Student: The target is dynein light chain from Ascaridoidea: MAFTKQTAVTLKSVDMAYERAMVAEAVAKNQILLEDSNEATIARAIKRRFDDLYGPSWQCVVGKSFGCYVTHQLNQFTHFYIGDYAVLLYKSV

The starting binder is: GKLVNVIQVKLKNKKSKDEDDYVLITHPARPEDFMEKHVKMYADIYRDLYKDDPDVEVEVEPKIITEEELEAQ

All structures and binding outcomes here are computed estimates, and none has been measured.

How does V23I look for binding?

Tutor: Poor; predicted binding deteriorates. The binder's Val23, on its second strand, only grazes the target's Phe3 and Leu33. With isoleucine the complex cannot be modelled reliably, and such faint contacts don't explain why. The starting design remains the baseline.

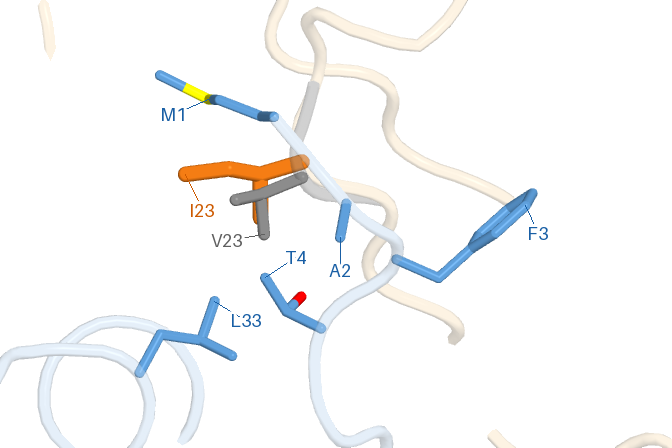
V23I near the target's Phe3 and Leu33, with the old side chain gray, the new one orange and target residues blue. Here and below, any dashes link polar atoms that lie close in one sampled model; the discussion ignores those that don't recur across predictions.

Student: Any binding benefit from V23K+R30W+Y50R?

Tutor: Yes, a predicted benefit. The binder's Lys23 rests against the target's Leu33, perhaps because its long hydrocarbon stem reaches further than valine. In the first helix, Arg50 keeps the hydrogen bond that Tyr50 made to the target's Asn30, though with less packing. Loop residue Trp30 only brushes the target's Tyr18, which loses its hydrogen bonds to the binder's Arg30 and Asp33. The binder's Leu49 also gains the target's Val27, while its Ile45 loses the target's Ala26. No single replacement can take the credit, and all three enter the baseline.

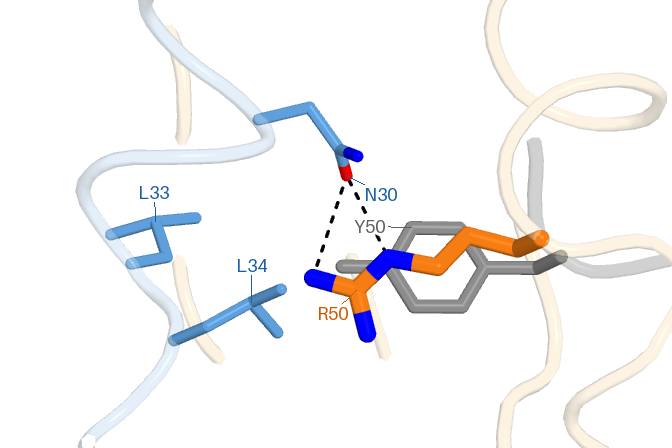
Y50R beside the target's Asn30, Leu33 and Leu34.

Student: Which direction does binding move with K17G+M41L+R50Q?

Tutor: Sharply downward in the prediction, with no dependable placement of the binder. Its loop residue Lys17 has no lasting contact, but helical Met41 lies against the target's Glu19 and Met22, and Arg50 bonds to Asn30. Branched leucine may fit less well than flexible methionine, or glutamine may fall short.

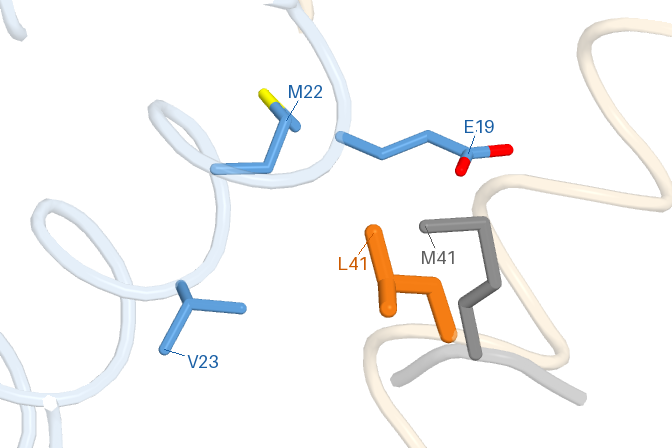
M41L beside the target's Glu19, Met22 and Val23.

Student: Does L49K+R50F+E71D favour binding or disfavour it?

Tutor: It strongly disfavours predicted binding, and the pose becomes uncertain. Lysine puts a charge where the binder's Leu49 covers the target's Val27 and Asn30, and phenylalanine cannot make Arg50's side-chain hydrogen bond. Either could hurt. Glu71, in the binder's second helix, has no regular partner on the target.

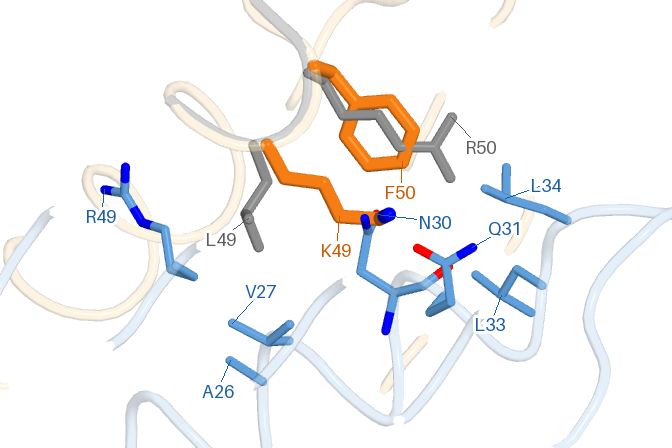
L49K and R50F overlaid on the baseline pose, near the target's Val27, Asn30 and Arg49.

Student: How does T26F+Y42I+L49N look?

Tutor: Very poor; predicted binding collapses, leaving no trustworthy arrangement. In the baseline, the binder's strand residue Thr26 bonds through its backbone to the target's Lys29, Tyr42 touches the target's Met22, and Leu49 covers Val27. Losing an aromatic ring and a leucine plausibly strips nonpolar surface from the helix, though the effects can't be separated.

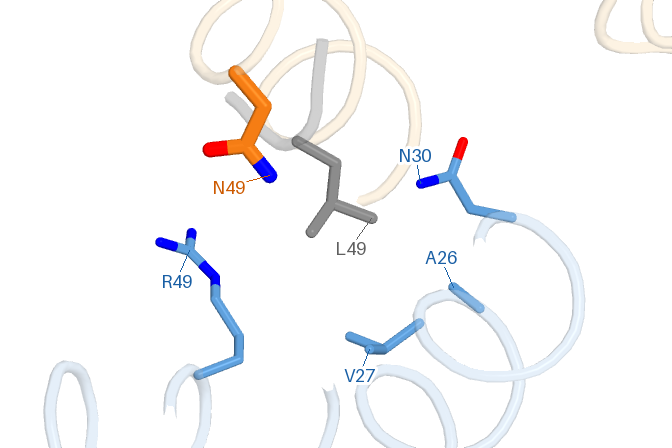
L49N overlaid on the baseline pose, near the target's Ala26, Val27 and Asn30.

Student: Any benefit from K10R?

Tutor: No predicted benefit, and no real harm. This position on the binder's first strand makes no persistent target contact with either residue, and the charge is conserved. The baseline keeps lysine.

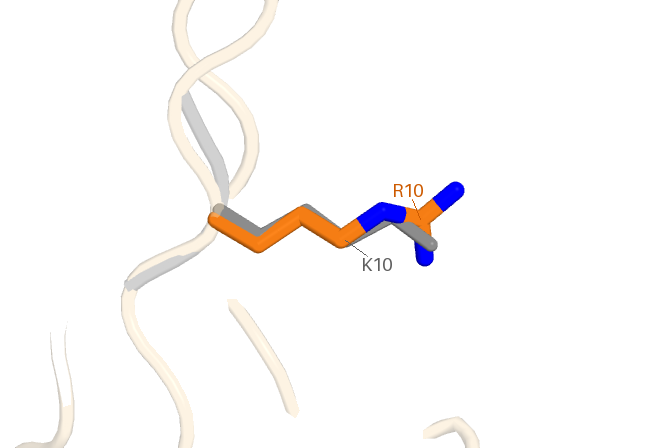
K10R, with no target residue close enough to be drawn.

Student: Which way does binding move with I25D+T26Y+Q73Y?

Tutor: Steeply downward, as modelled, and no binding mode is convincing. The binder's Ile25 sits against the target's Lys29 and Leu33, a hydrocarbon surface that probably suits short, charged aspartate badly. But this candidate also changes Thr26, with its backbone bond, and terminal Gln73, which skims the target's Thr4 and Thr7.

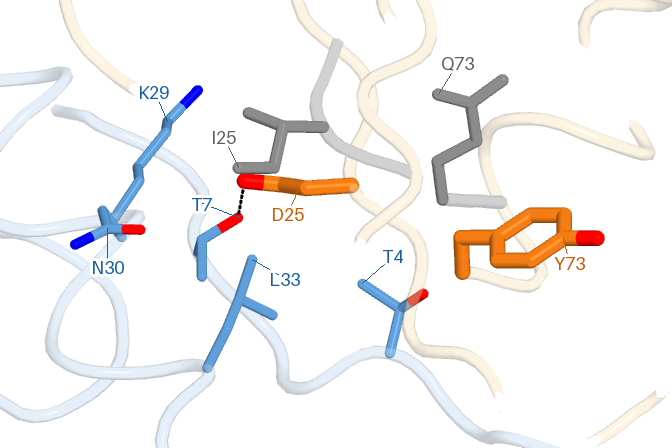
I25D and Q73Y with the target's Thr4, Thr7, Lys29 and Leu33.

Student: Does K23L+W30R+R50Q favour binding or disfavour it?

Tutor: The prediction heavily disfavours it and cannot settle on a pose. The binder gives up Lys23 against the target's Leu33, Trp30 near Tyr18, and Arg50 at Asn30. Arg30 worked in the starting design, so suspicion leans toward the other two replacements, without proof.

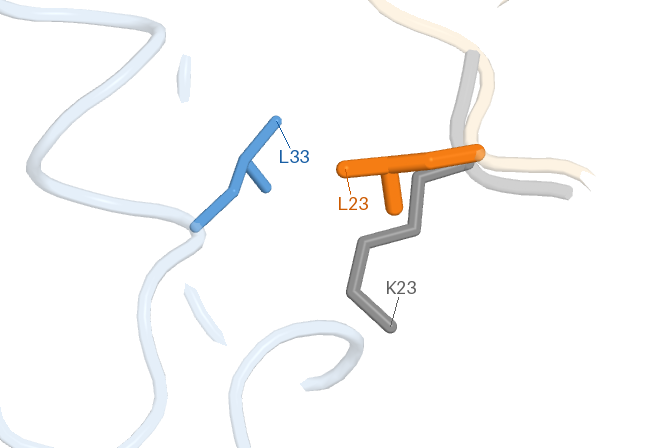
K23L beside the target's Leu33.

Student: How does M41E+Y46Q+A72G look?

Tutor: Very poor; computed binding falls away and the docking is unreliable. Glutamate at binder position 41 would face the target's Glu19, where like charges could repel. Glutamine removes the Tyr46 ring from the target's Ala26 and Asn30. Ala72 has no stable contact, although glycine can loosen a helix.

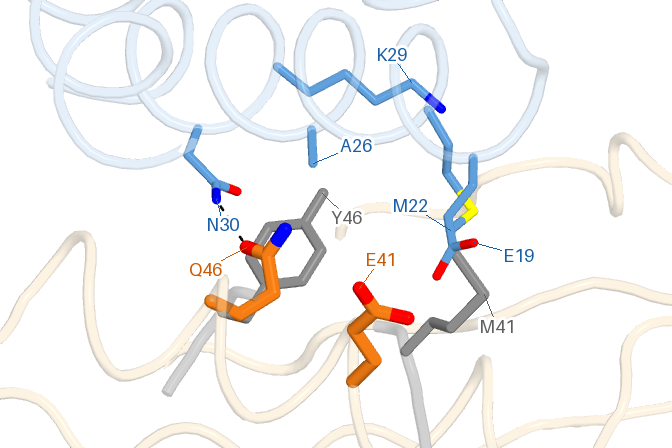
Y46Q and M41E near the target's Glu19, Met22, Ala26 and Asn30.

Student: Any benefit from Y46V?

Tutor: None. It's a large predicted liability, with no credible complex. This single replacement shows that the binder's Tyr46 matters in its own right. The target's Ala26 is small, so it probably takes a long side chain to cover it and reach Asn30. Valine is short and also less comfortable in helices.

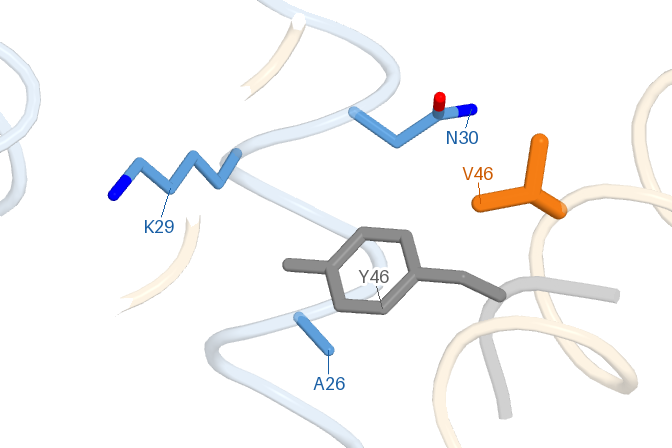
Y46V beside the target's Ala26, Lys29 and Asn30.

Student: Which direction does binding move with Y42F?

Tutor: Nowhere much; the prediction stays about flat. The binder's Phe42 keeps the contact with the target's Met22 and adds Ala26, while its Trp30 gains a backbone hydrogen bond with the target's Tyr18. The hydroxyl therefore seems dispensable when the ring stays. The baseline retains tyrosine.

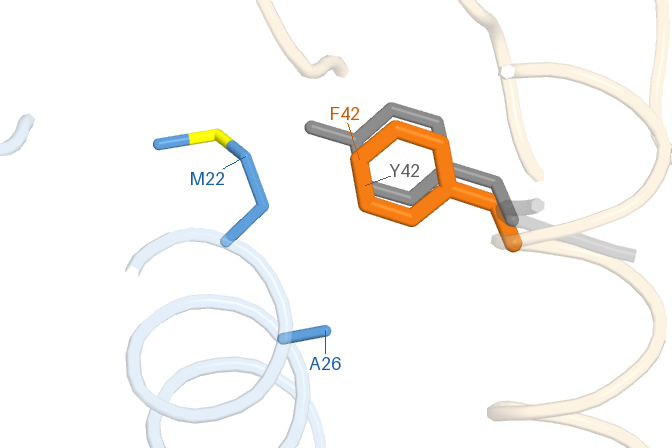
Y42F beside the target's Met22 and Ala26.

Student: Does I45K favour binding or disfavour it?

Tutor: It greatly disfavours modelled binding, and the binder's position becomes doubtful. Its Ile45, on the first helix, nestles against the target's Val23. Lysine would bring a charge into that greasy contact, where shedding its water is likely to be costly.

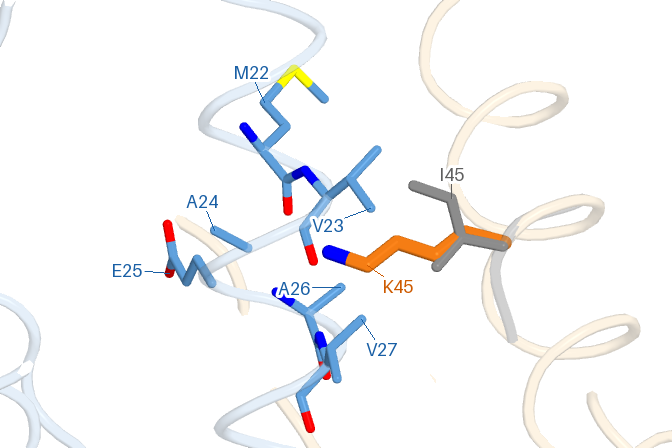
I45K overlaid on the baseline pose, near the target's Met22, Val23 and Ala26.

Student: How does P31L look?

Tutor: Very promising: predicted binding improves greatly. The binder's loop residue Pro31 has no consistent target contact, whereas Leu31 lies against the target's Tyr18. The binder's His38 also gains packing and a hydrogen bond with the target's Glu19. Leucine offers the aromatic ring a nonpolar partner, and removing proline may let the loop settle differently. This candidate becomes the baseline.

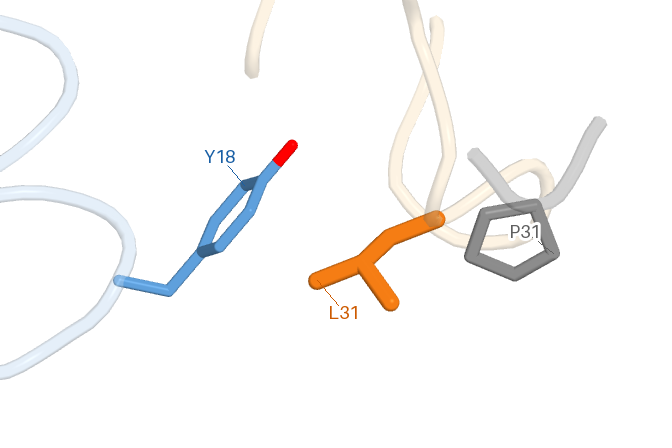
P31L beside the target's Tyr18.

Student: Any benefit from H38K+Y46F+R50Y?

Tutor: None; the computed loss is severe and the pose unresolved. The binder's helical His38 fits against the target's Tyr18, Glu19 and Met22. Lysine could pair with Glu19, but lacks histidine's flat ring. Phe46 drops a hydroxyl near the target's Ala26 and Asn30, and Tyr50 restores the starting residue in place of Arg50. His38 is a reasonable suspect, but it isn't tested alone.

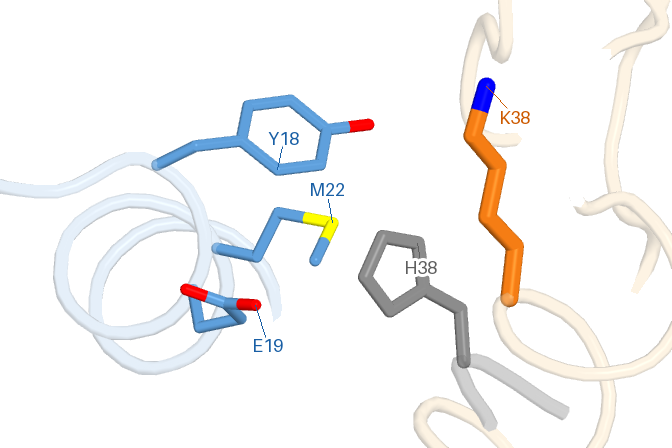
H38K near the target's Tyr18, Glu19 and Met22.

Student: Which way does binding move with D20E+I25N+L49I?

Tutor: Far downward in the prediction, and the binder shifts. Its Glu20 loses Asp20's faint loop contact with the target's Met1 and Ala2. Asn25 trades Ile25's packing against the target's Lys29 and Leu33 for a backbone hydrogen bond to Lys29. The binder's Thr26 loses its own bond there, and His27 leaves the target's Ala26 and Lys29.

Ile49 keeps the target's Val27 and Asn30 and adds Ala26, and the binder's Trp30, Ile45 and Tyr46 gain contacts too. Apparently these cannot make up for the loosened strand.

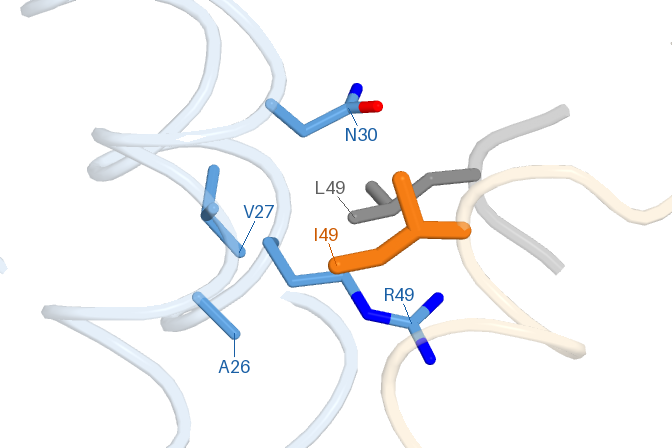
L49I near the target's Ala26, Val27 and Asn30.

Student: Does R50K favour binding or disfavour it?

Tutor: It disfavours predicted binding. The binder's Lys50 still hydrogen-bonds to the target's Asn30, but no longer lies against it as Arg50 does. The pose moves, and the binder's His38 loses its hold on the target's Glu19. Charge and a hydrogen bond seem insufficient, so arginine's broad, flat tip may help seat the helix.

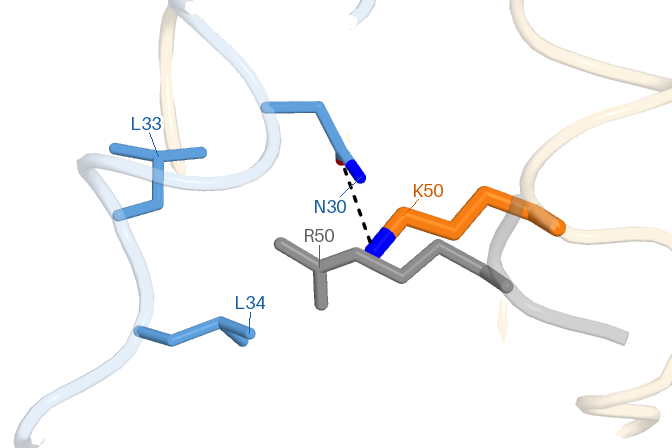
R50K beside the target's Asn30, Leu33 and Leu34.

Student: How does L11Q+I25E+R50K look?

Tutor: Very poor; predicted binding drops sharply, with no well-defined complex. R50K is already unfavourable alone. The other replacements put polar groups where the binder's Leu11, on the first strand, lightly meets the target's Asn30 and Leu33, and where Ile25 covers Lys29 and Leu33. That lost nonpolar cover may deepen the decline.

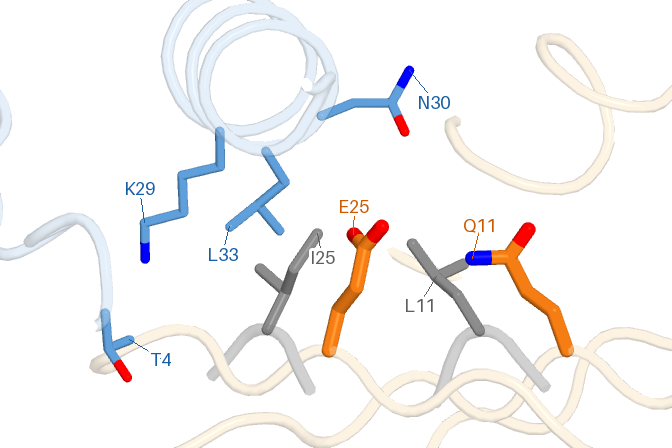
I25E and L11Q near the target's Lys29, Asn30 and Leu33.

Student: Which design is best overall?

Tutor: The one carrying V23K+R30W+Y50R and P31L, which has a confidently modelled interface and far better predicted binding than the start: GKLVNVIQVKLKNKKSKDEDDYKLITHPAWLEDFMEKHVKMYADIYRDLRKDDPDVEVEVEPKIITEEELEAQ

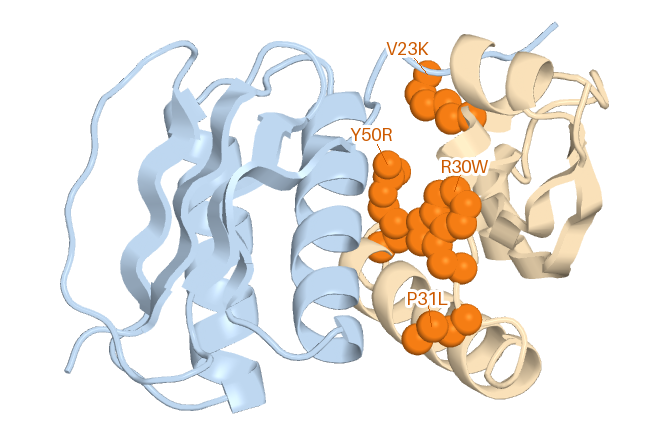
The whole final complex, with the target pale blue, the binder pale orange and the side chains that differ from the start as orange spheres.

Student: What does this target want from a binder?

Tutor: The predictions favour nonpolar cover along the target's helix from Tyr18 to Leu33, with polar contacts around it. On the binder's helix, that means Met41 and an aromatic ring at 42 against the target's Met22, Ile45 against Val23, Tyr46 over Ala26, and Leu49 against Val27. The binder's Lys37 and His38 engage the target's Glu19, its Asp48 forms a salt bridge with the target's Arg49, and its Arg50 both bonds to and lies against Asn30.

Off the helix, they favour leucine at binder position 31 against the target's Tyr18. They also favour keeping the binder's strand in place, with Lys23 and Ile25 against the target's Leu33, and Thr26 and His27 at Lys29.

The clearest things to avoid, each tested alone, are valine at binder position 46, lysine at 45 or 50, and isoleucine at 23. Polar residues at 25, 41 and 49 also look unfavourable, though that evidence comes only from combined replacements.